# Mutating a minibinder against an Hpt domain-containing protein

The target is an Hpt domain-containing protein from Pleionea.

Target sequence: MKEKILELKELLGDDFGILVEAYDVDNRKVLIDVEKHLSNQDAQQVANSIHSIKGASANLGAVELTQLCQAMEQSARGGDLSGAEEQLVTIKQLFEEAVTILKSV

Starting binder sequence: SRPIKIKITYPRRPDNPREYFVAVLIFLEDGRIDFLVDIIPAEDMDDFIDGFRAIEGAEVITRNVDDQ

Here is the predicted structure of the unmutated complex.
């Protein structure tokens, strides 16, 4: 992850701050939406919302976060929300780790 | 939400230039900013950029920077 982030910083120059803020702010809002859709048992919207975080995290090379988002999305598309609350706790922890790395470079 | 500005940054042409490392910042009408990062074969790069240029109403800005 950190090696890819350093490549992005070099590539984007002054625009790197825009990427960091977009990842941090936009995906925090998405996590709130996931939690809301989960409380409503809306499996399709859970899947749609987590798909966004999966894509953004894959672009940064956050492999573990991407894999967990993939697992949650796949279960949710099948209508299965069992375990999703526990998955979401871990997803939030991995997201905070990714944000910390983005801001450390 | 609809893209209104798209910045496509790809660095210098590499010494072995079969691929570009590409970052795209997508500025959306509602103020959100989306992004994508990819490795694009050099022969596909024009088509990749043209895909974004086909989006109506979006300004496309490209930056091809030599590595110096």
């Amino acid at each position: 992850m950190k090696e890819k982030i350093l490549e992005l910083k070099e590539l984007l120059g002054d625009d790197f701050g825009i990427l960091v803020e977009a990842y941090d702010v936009d995906n925090r809002k998405v996590l709130i939406d996931v939690e809301k859709h989960l409380s409503n048992q809306d499996a399709q919207q859970v899947a749609n919302s987590i798909h966004s975080i999966k894509g953004a995290s894959a672009n940064l090379g956050a492999v573990e976060l991407t894999q967990l988002c993939q697992a949650m999305e796949q279960s949710a598309r099948g209508g299965d929300l069992s375990g999703a609350e526990e998955q979401l706790v871990t997803i939030k922890q991995l997201f905070e780790e990714a944000v910390t790395i983005l801001k450390s470079v | 939400s609809r893209p209104i500005k798209i910045k496509i940054t790809y660095p210098r042409r590499p010494d072995n230039p079969r691929e570009y490392f590409v970052a795209v910042l997508i500025f959306l009408e509602d103020g959100r900013i989306d992004f994508l990062v990819d490795i694009i074969p050099a022969e596909d790069m024009d088509d990749f950029i043209d895909g974004f240029r086909a989006i109506e109403g979006a300004e496309v800005i490209t930056r091809n920077v030599d590595d110096q």

All structures and binding effects described here are computational predictions, not measurements.

Round 1. The binder takes two mutations, V to Q at position 22 and R to M at position 63. This variant is predicted to perform worse than the starting design. Both original residues, on strands 2 and 4, only graze target L11, yet the variant cannot be placed confidently on the target. Such faint contacts do not explain the loss, and both mutations are dropped.

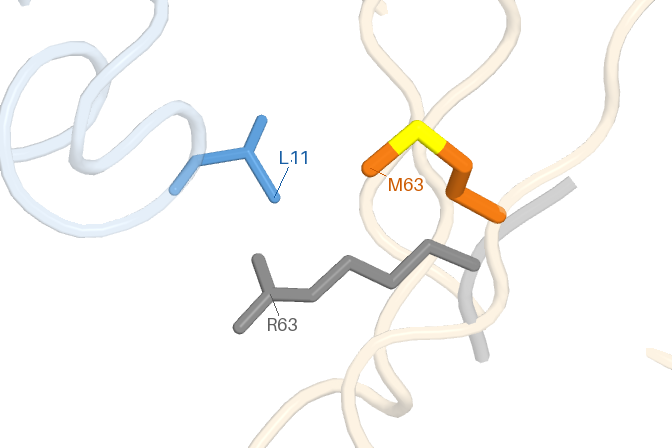
R to M at binder position 63 near target L11, with the old side chain gray, the new one orange and the target blue. Only one of the repeated predictions is pictured each time, with dashes for its possible hydrogen bonds; the text counts only contacts that most of the models share.

Round 2. The binder is changed from L to N at position 25. The predicted result is a large impairment of binding. L25, on strand 2, packs against target D15 and I18, whereas the N25 variant has no reliable pose. A polar amide is probably a poor substitute for leucine against the hydrocarbon side chain of I18.

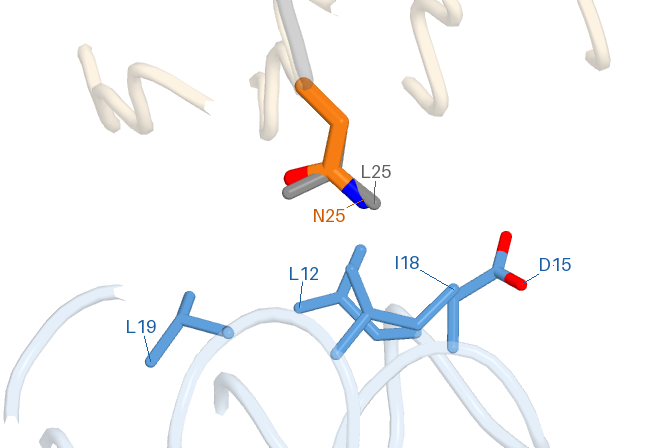
L to N at binder position 25, laid onto the earlier pose, with target L12, D15, I18 and L19.

Round 3. With L to I at position 36, the binder is expected to outbind the best design so far. Either side chain on strand 3 only brushes target N59. Elsewhere, binder F21 gains packing against target K4, while binder A23 loses it against target L11. Isoleucine generally favors strands, so it may help by steadying the binder's sheet. I36 is carried forward.

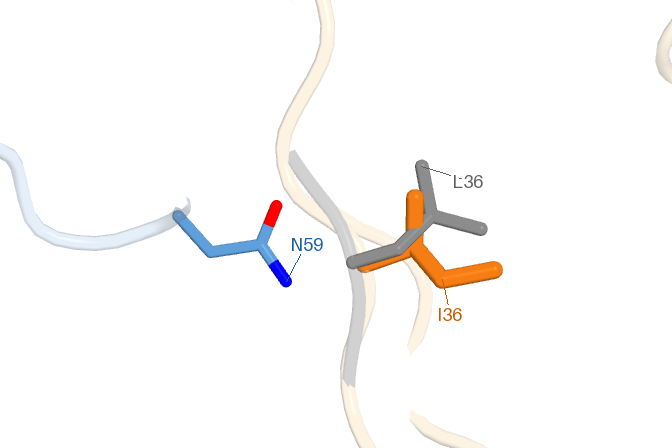
L to I at binder position 36, beside target N59.

Round 4. The variant with F to V at position 21 is predicted to perform worse than the best design so far. The F21 ring on strand 2 lies across target K4, E7, L8 and L11, but valine reaches only L11. Binder V37 also stops packing against target N59. Valine seems too small to cover this stretch of helix, and F21 stays.

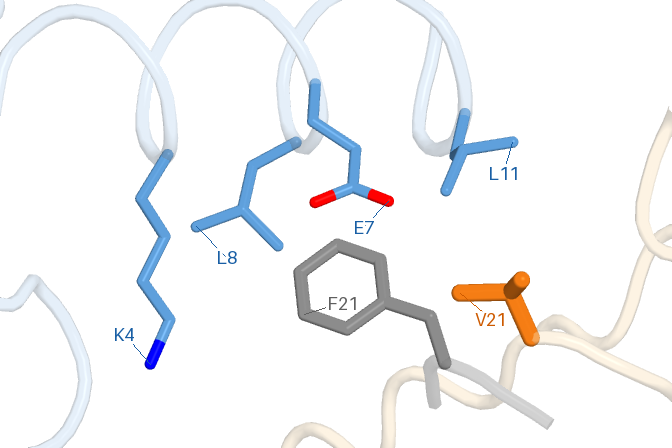
F to V at binder position 21, with target K4, E7, L8 and L11.

Round 5. The binder is changed from L to T at position 25. Modelled binding is greatly impaired. Leucine's packing against target D15 and I18 again gives way to an uncertain pose. Threonine suits strands, but it is shorter and more polar than leucine, which suggests that the site needs nonpolar reach.

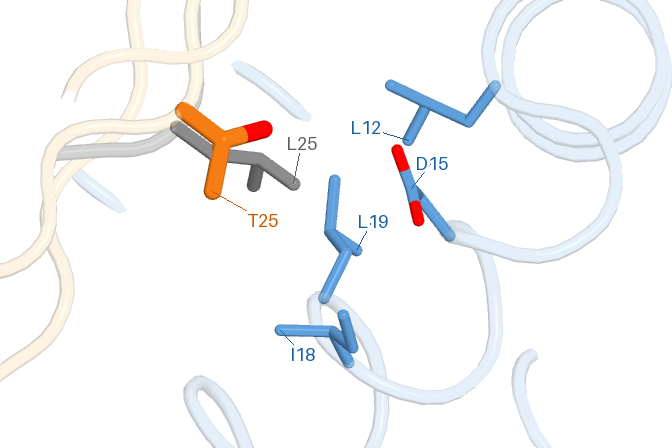
L to T at binder position 25, with target L12, D15, I18 and L19.

Round 6. With F to W at position 21 and F to Y at position 35, the binder is predicted to fall far short of the best design so far. F21 covers target K4, E7, L8 and L11. F35, on strand 3, nestles among target L19, Y23, A56, N59 and L60 and hydrogen-bonds to N59 through the backbone. The variant has no dependable pose. A larger ring at 21 or a buried hydroxyl at 35 could be responsible, and this round cannot separate them.

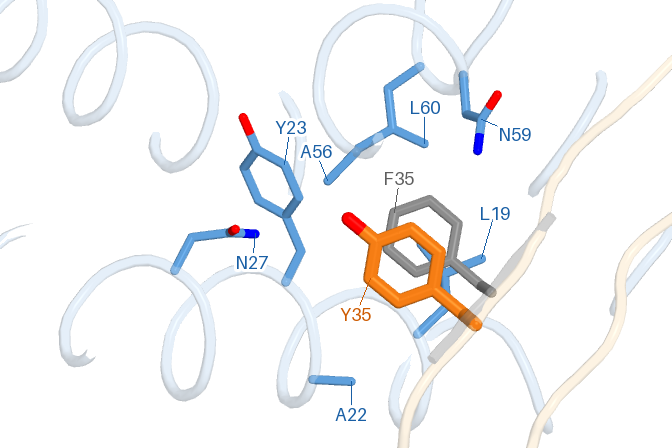
F to Y at binder position 35, among target L19, A22, Y23, N27, A56, N59 and L60.

Round 7. The variant with L to E at position 25 and R to K at position 32 is computed to perform far worse than the best design so far. Binder R32 only skims target D26, while L25 packs against target D15 and I18. No convincing pose emerges. Glutamate would bring a negative charge close to D15, making it the likelier cause given the earlier polar substitutions here, though it is not tested alone.

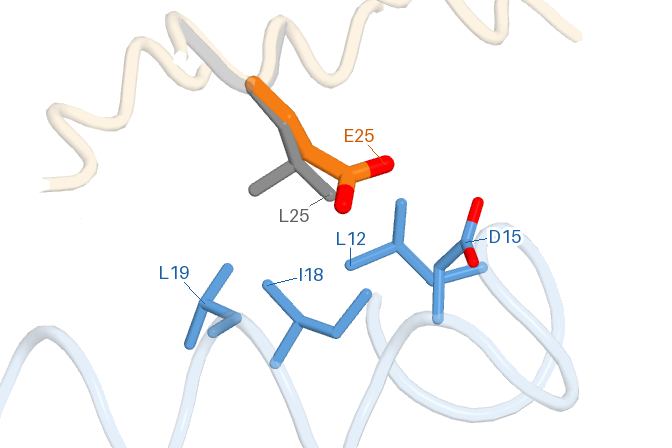
L to E at binder position 25, laid onto the earlier pose, with target L12, D15, I18 and L19.

Round 8. The binder is changed from A to V at position 23 and from R to I at position 63. What follows is a predicted impairment of binding. Valine keeps alanine's packing against target L12. In the best design so far, R63 hydrogen-bonds to the backbone of L12, whereas I63 makes no lasting contact. Losing that bond is a plausible cause, although a cost from the bulkier valine cannot be excluded.

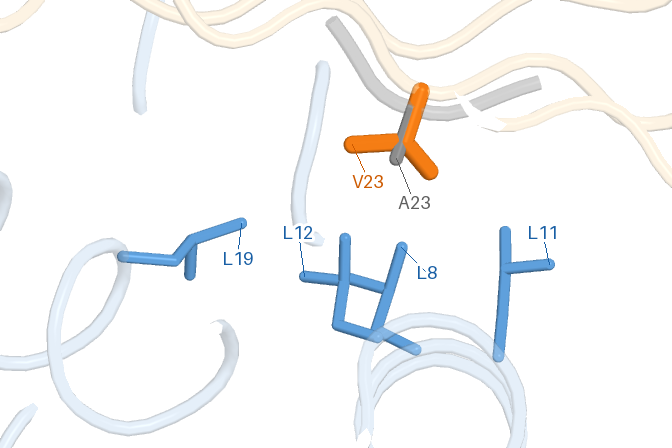
A to V at binder position 23, with target L8, L11, L12 and L19.

Round 9. With R to Y at position 32, the binder is expected to underperform the best design so far. Arginine on strand 3 has only a glancing contact with target D26, and tyrosine instead packs against target V30. The contacts do not explain the decline, but they show that added packing need not help. R32 stays.

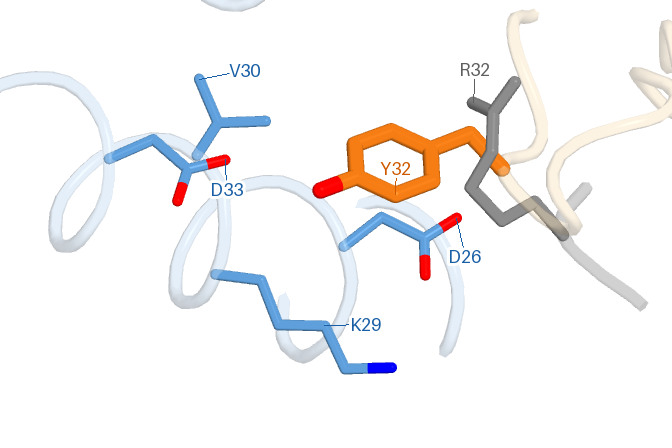
R to Y at binder position 32, with target D26, K29, V30 and D33.

Round 10. The variant with K to H at position 7 and P to F at position 11 is predicted to perform worse than the best design so far. On strand 1, lysine's salt bridge with target D15 becomes a hydrogen bond from histidine. Phenylalanine packs against target L11, as proline does. Histidine is usually uncharged, so weaker attraction to D15 may contribute, but neither mutation is isolated.

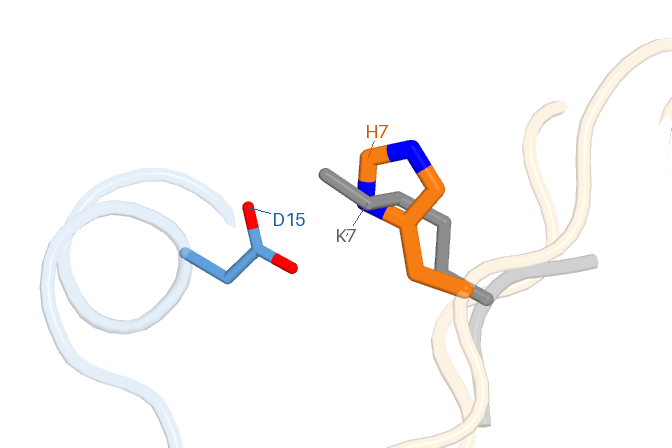
K to H at binder position 7, beside target D15.

Round 11. The binder is changed from R to K at position 13 and from R to F at position 32. The predicted result is a large enhancement of binding. Position 13, in a loop, has no stable target contact either way. F32 packs against target D26 and K29, where arginine only grazed D26. Binder V37 gains packing against target K4 as binder F21 loses it, and binder I33 stops packing against target I18. The ring may benefit from lying along the carbon portions of D26 and K29, which tyrosine did not pack against. The gain nevertheless belongs to the pair, and both mutations are carried forward.

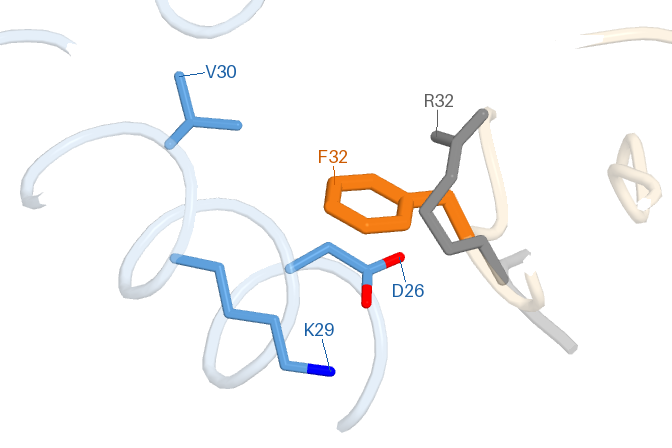
R to F at binder position 32, with target D26, K29 and V30.

Round 12. With K to P at position 7 and Y to H at position 10, the binder is predicted to trail the best design so far by a wide margin. K7 packs against target D15 and forms a salt bridge with it, while Y10 has only slight contact with target L11. The variant's pose is uncertain. Proline removes both the charge and a backbone hydrogen-bond donor, so it may disrupt strand 1, though H10 could also contribute.

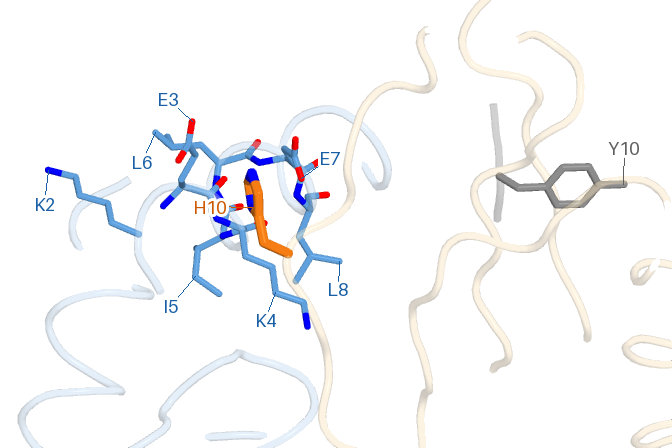
Y to H at binder position 10, laid onto the earlier pose, with target K2, E3, K4, I5, L6, E7 and L8.

Round 13. The variant with R to Y at position 63 is computed to perform far worse than the best design so far. R63 now hydrogen-bonds to the backbone of target L12 and forms a salt bridge with target D15. Tyrosine holds no consistent contact. This single mutation suggests that arginine's long reach and hydrogen-bond donors matter, in keeping with rounds 1 and 8.

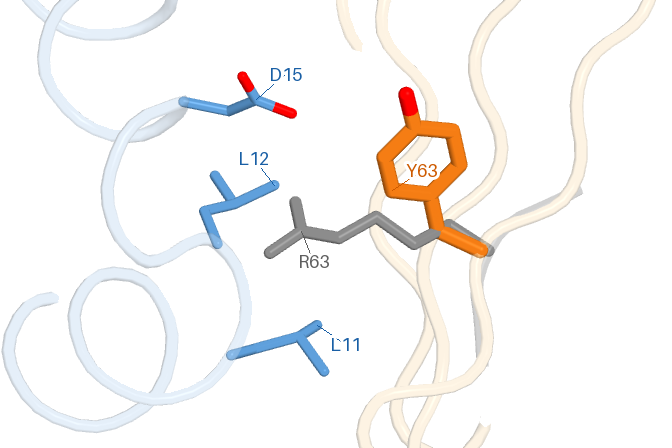
R to Y at binder position 63, with target L11, L12 and D15.

Round 14. The binder is changed from I to A at position 33. Predicted binding is impaired. I33, on strand 3, packs against target A22 and makes a backbone hydrogen bond to target D26, while alanine only brushes these two and I18. Binder V37 also loses its packing against target K4 and its backbone bond to target N59. Isoleucine's bulk probably helps seat the whole strand.

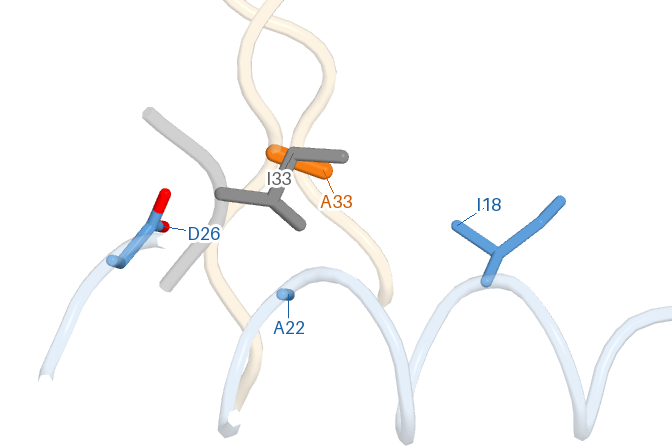
I to A at binder position 33, with target I18, A22 and D26.

Round 15. With T to I at position 9 and I to S at position 33, the binder is expected to bind far more weakly than the best design so far. I9 packs against target L11 and L12 just as threonine does, but S33, like alanine, makes only faint contacts. Binder F21, L25 and F35 gain packing against target K4, L12 and A22, respectively, while binder P11, L25 and F32 lose it against target L11, L19 and D26. The small residue at 33 is the likelier cause, though I9 may add to the loss.

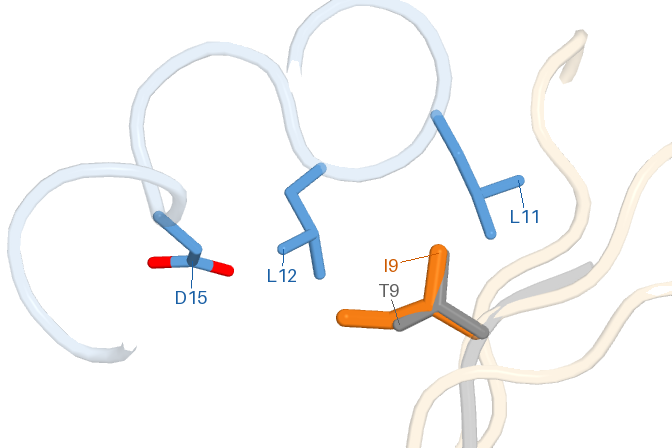
T to I at binder position 9, with target L11, L12 and D15.

Round 16. The variant with P to G at position 11 is predicted to perform better than the best design so far. Proline packs against target L11, which glycine hardly contacts. However, binder V65 now packs against L11, and binder R63 gains a hydrogen bond to its backbone while losing the salt bridge with target D15. Removing the rigid ring may let these residues settle closer to the helix. G11 is kept.

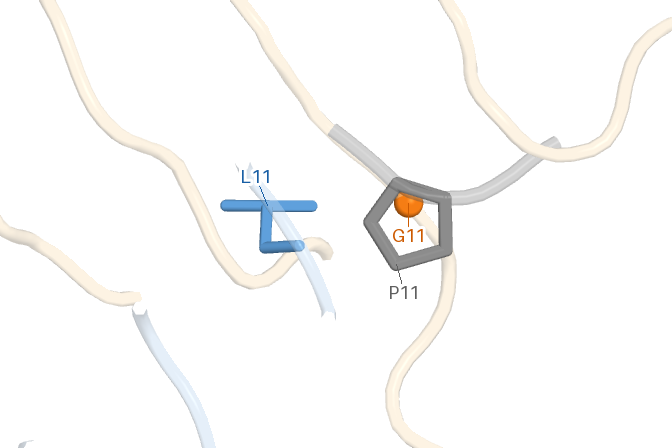
P to G at binder position 11, beside target L11.

The best design overall carries P to G at position 11, R to K at position 13, R to F at position 32 and L to I at position 36. It has a confidently modelled interface and is predicted to bind far better than the starting design.

Final binder sequence: SRPIKIKITYGRKPDNPREYFVAVLIFLEDGFIDFIVDIIPAEDMDDFIDGFRAIEGAEVITRNVDDQ

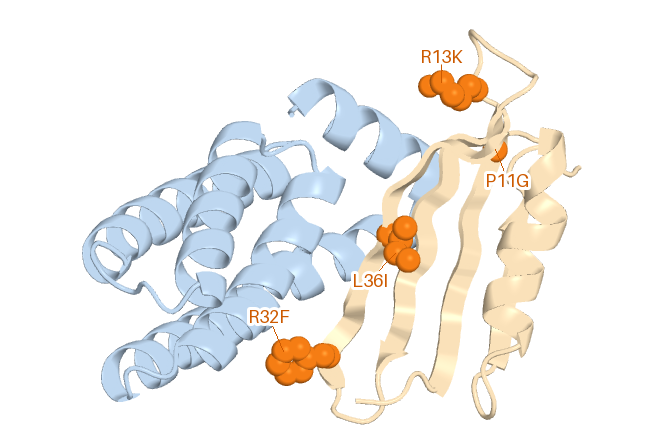
The final complex, with the target pale blue, the binder pale orange and the side chains that differ from the start as orange spheres.

The predictions favor a sheet that lays nonpolar side chains across this target's helices. Binder F21 covers target E7, L8 and L11, binder L25 meets target I18 and L19, and binder I33 rests on target A22. Binder F35 sits among target L19, Y23, A56, N59 and L60, with backbone bonds from F35 and V37 to N59. Phenylalanine at binder position 32, gained together with K13, extends the packing to target D26 and K29.

The preferred polar partners are binder K7 for target D15 and binder R63 for the backbone of target L11 and L12. Isoleucine at binder position 36 and glycine at 11 seem to help indirectly. The predictions argue against polar residues at binder position 25, smaller side chains at 21 or 33, tyrosine at 32 and replacing R63. Changes at 7 and 35 also fare poorly, though they are tested only alongside other mutations.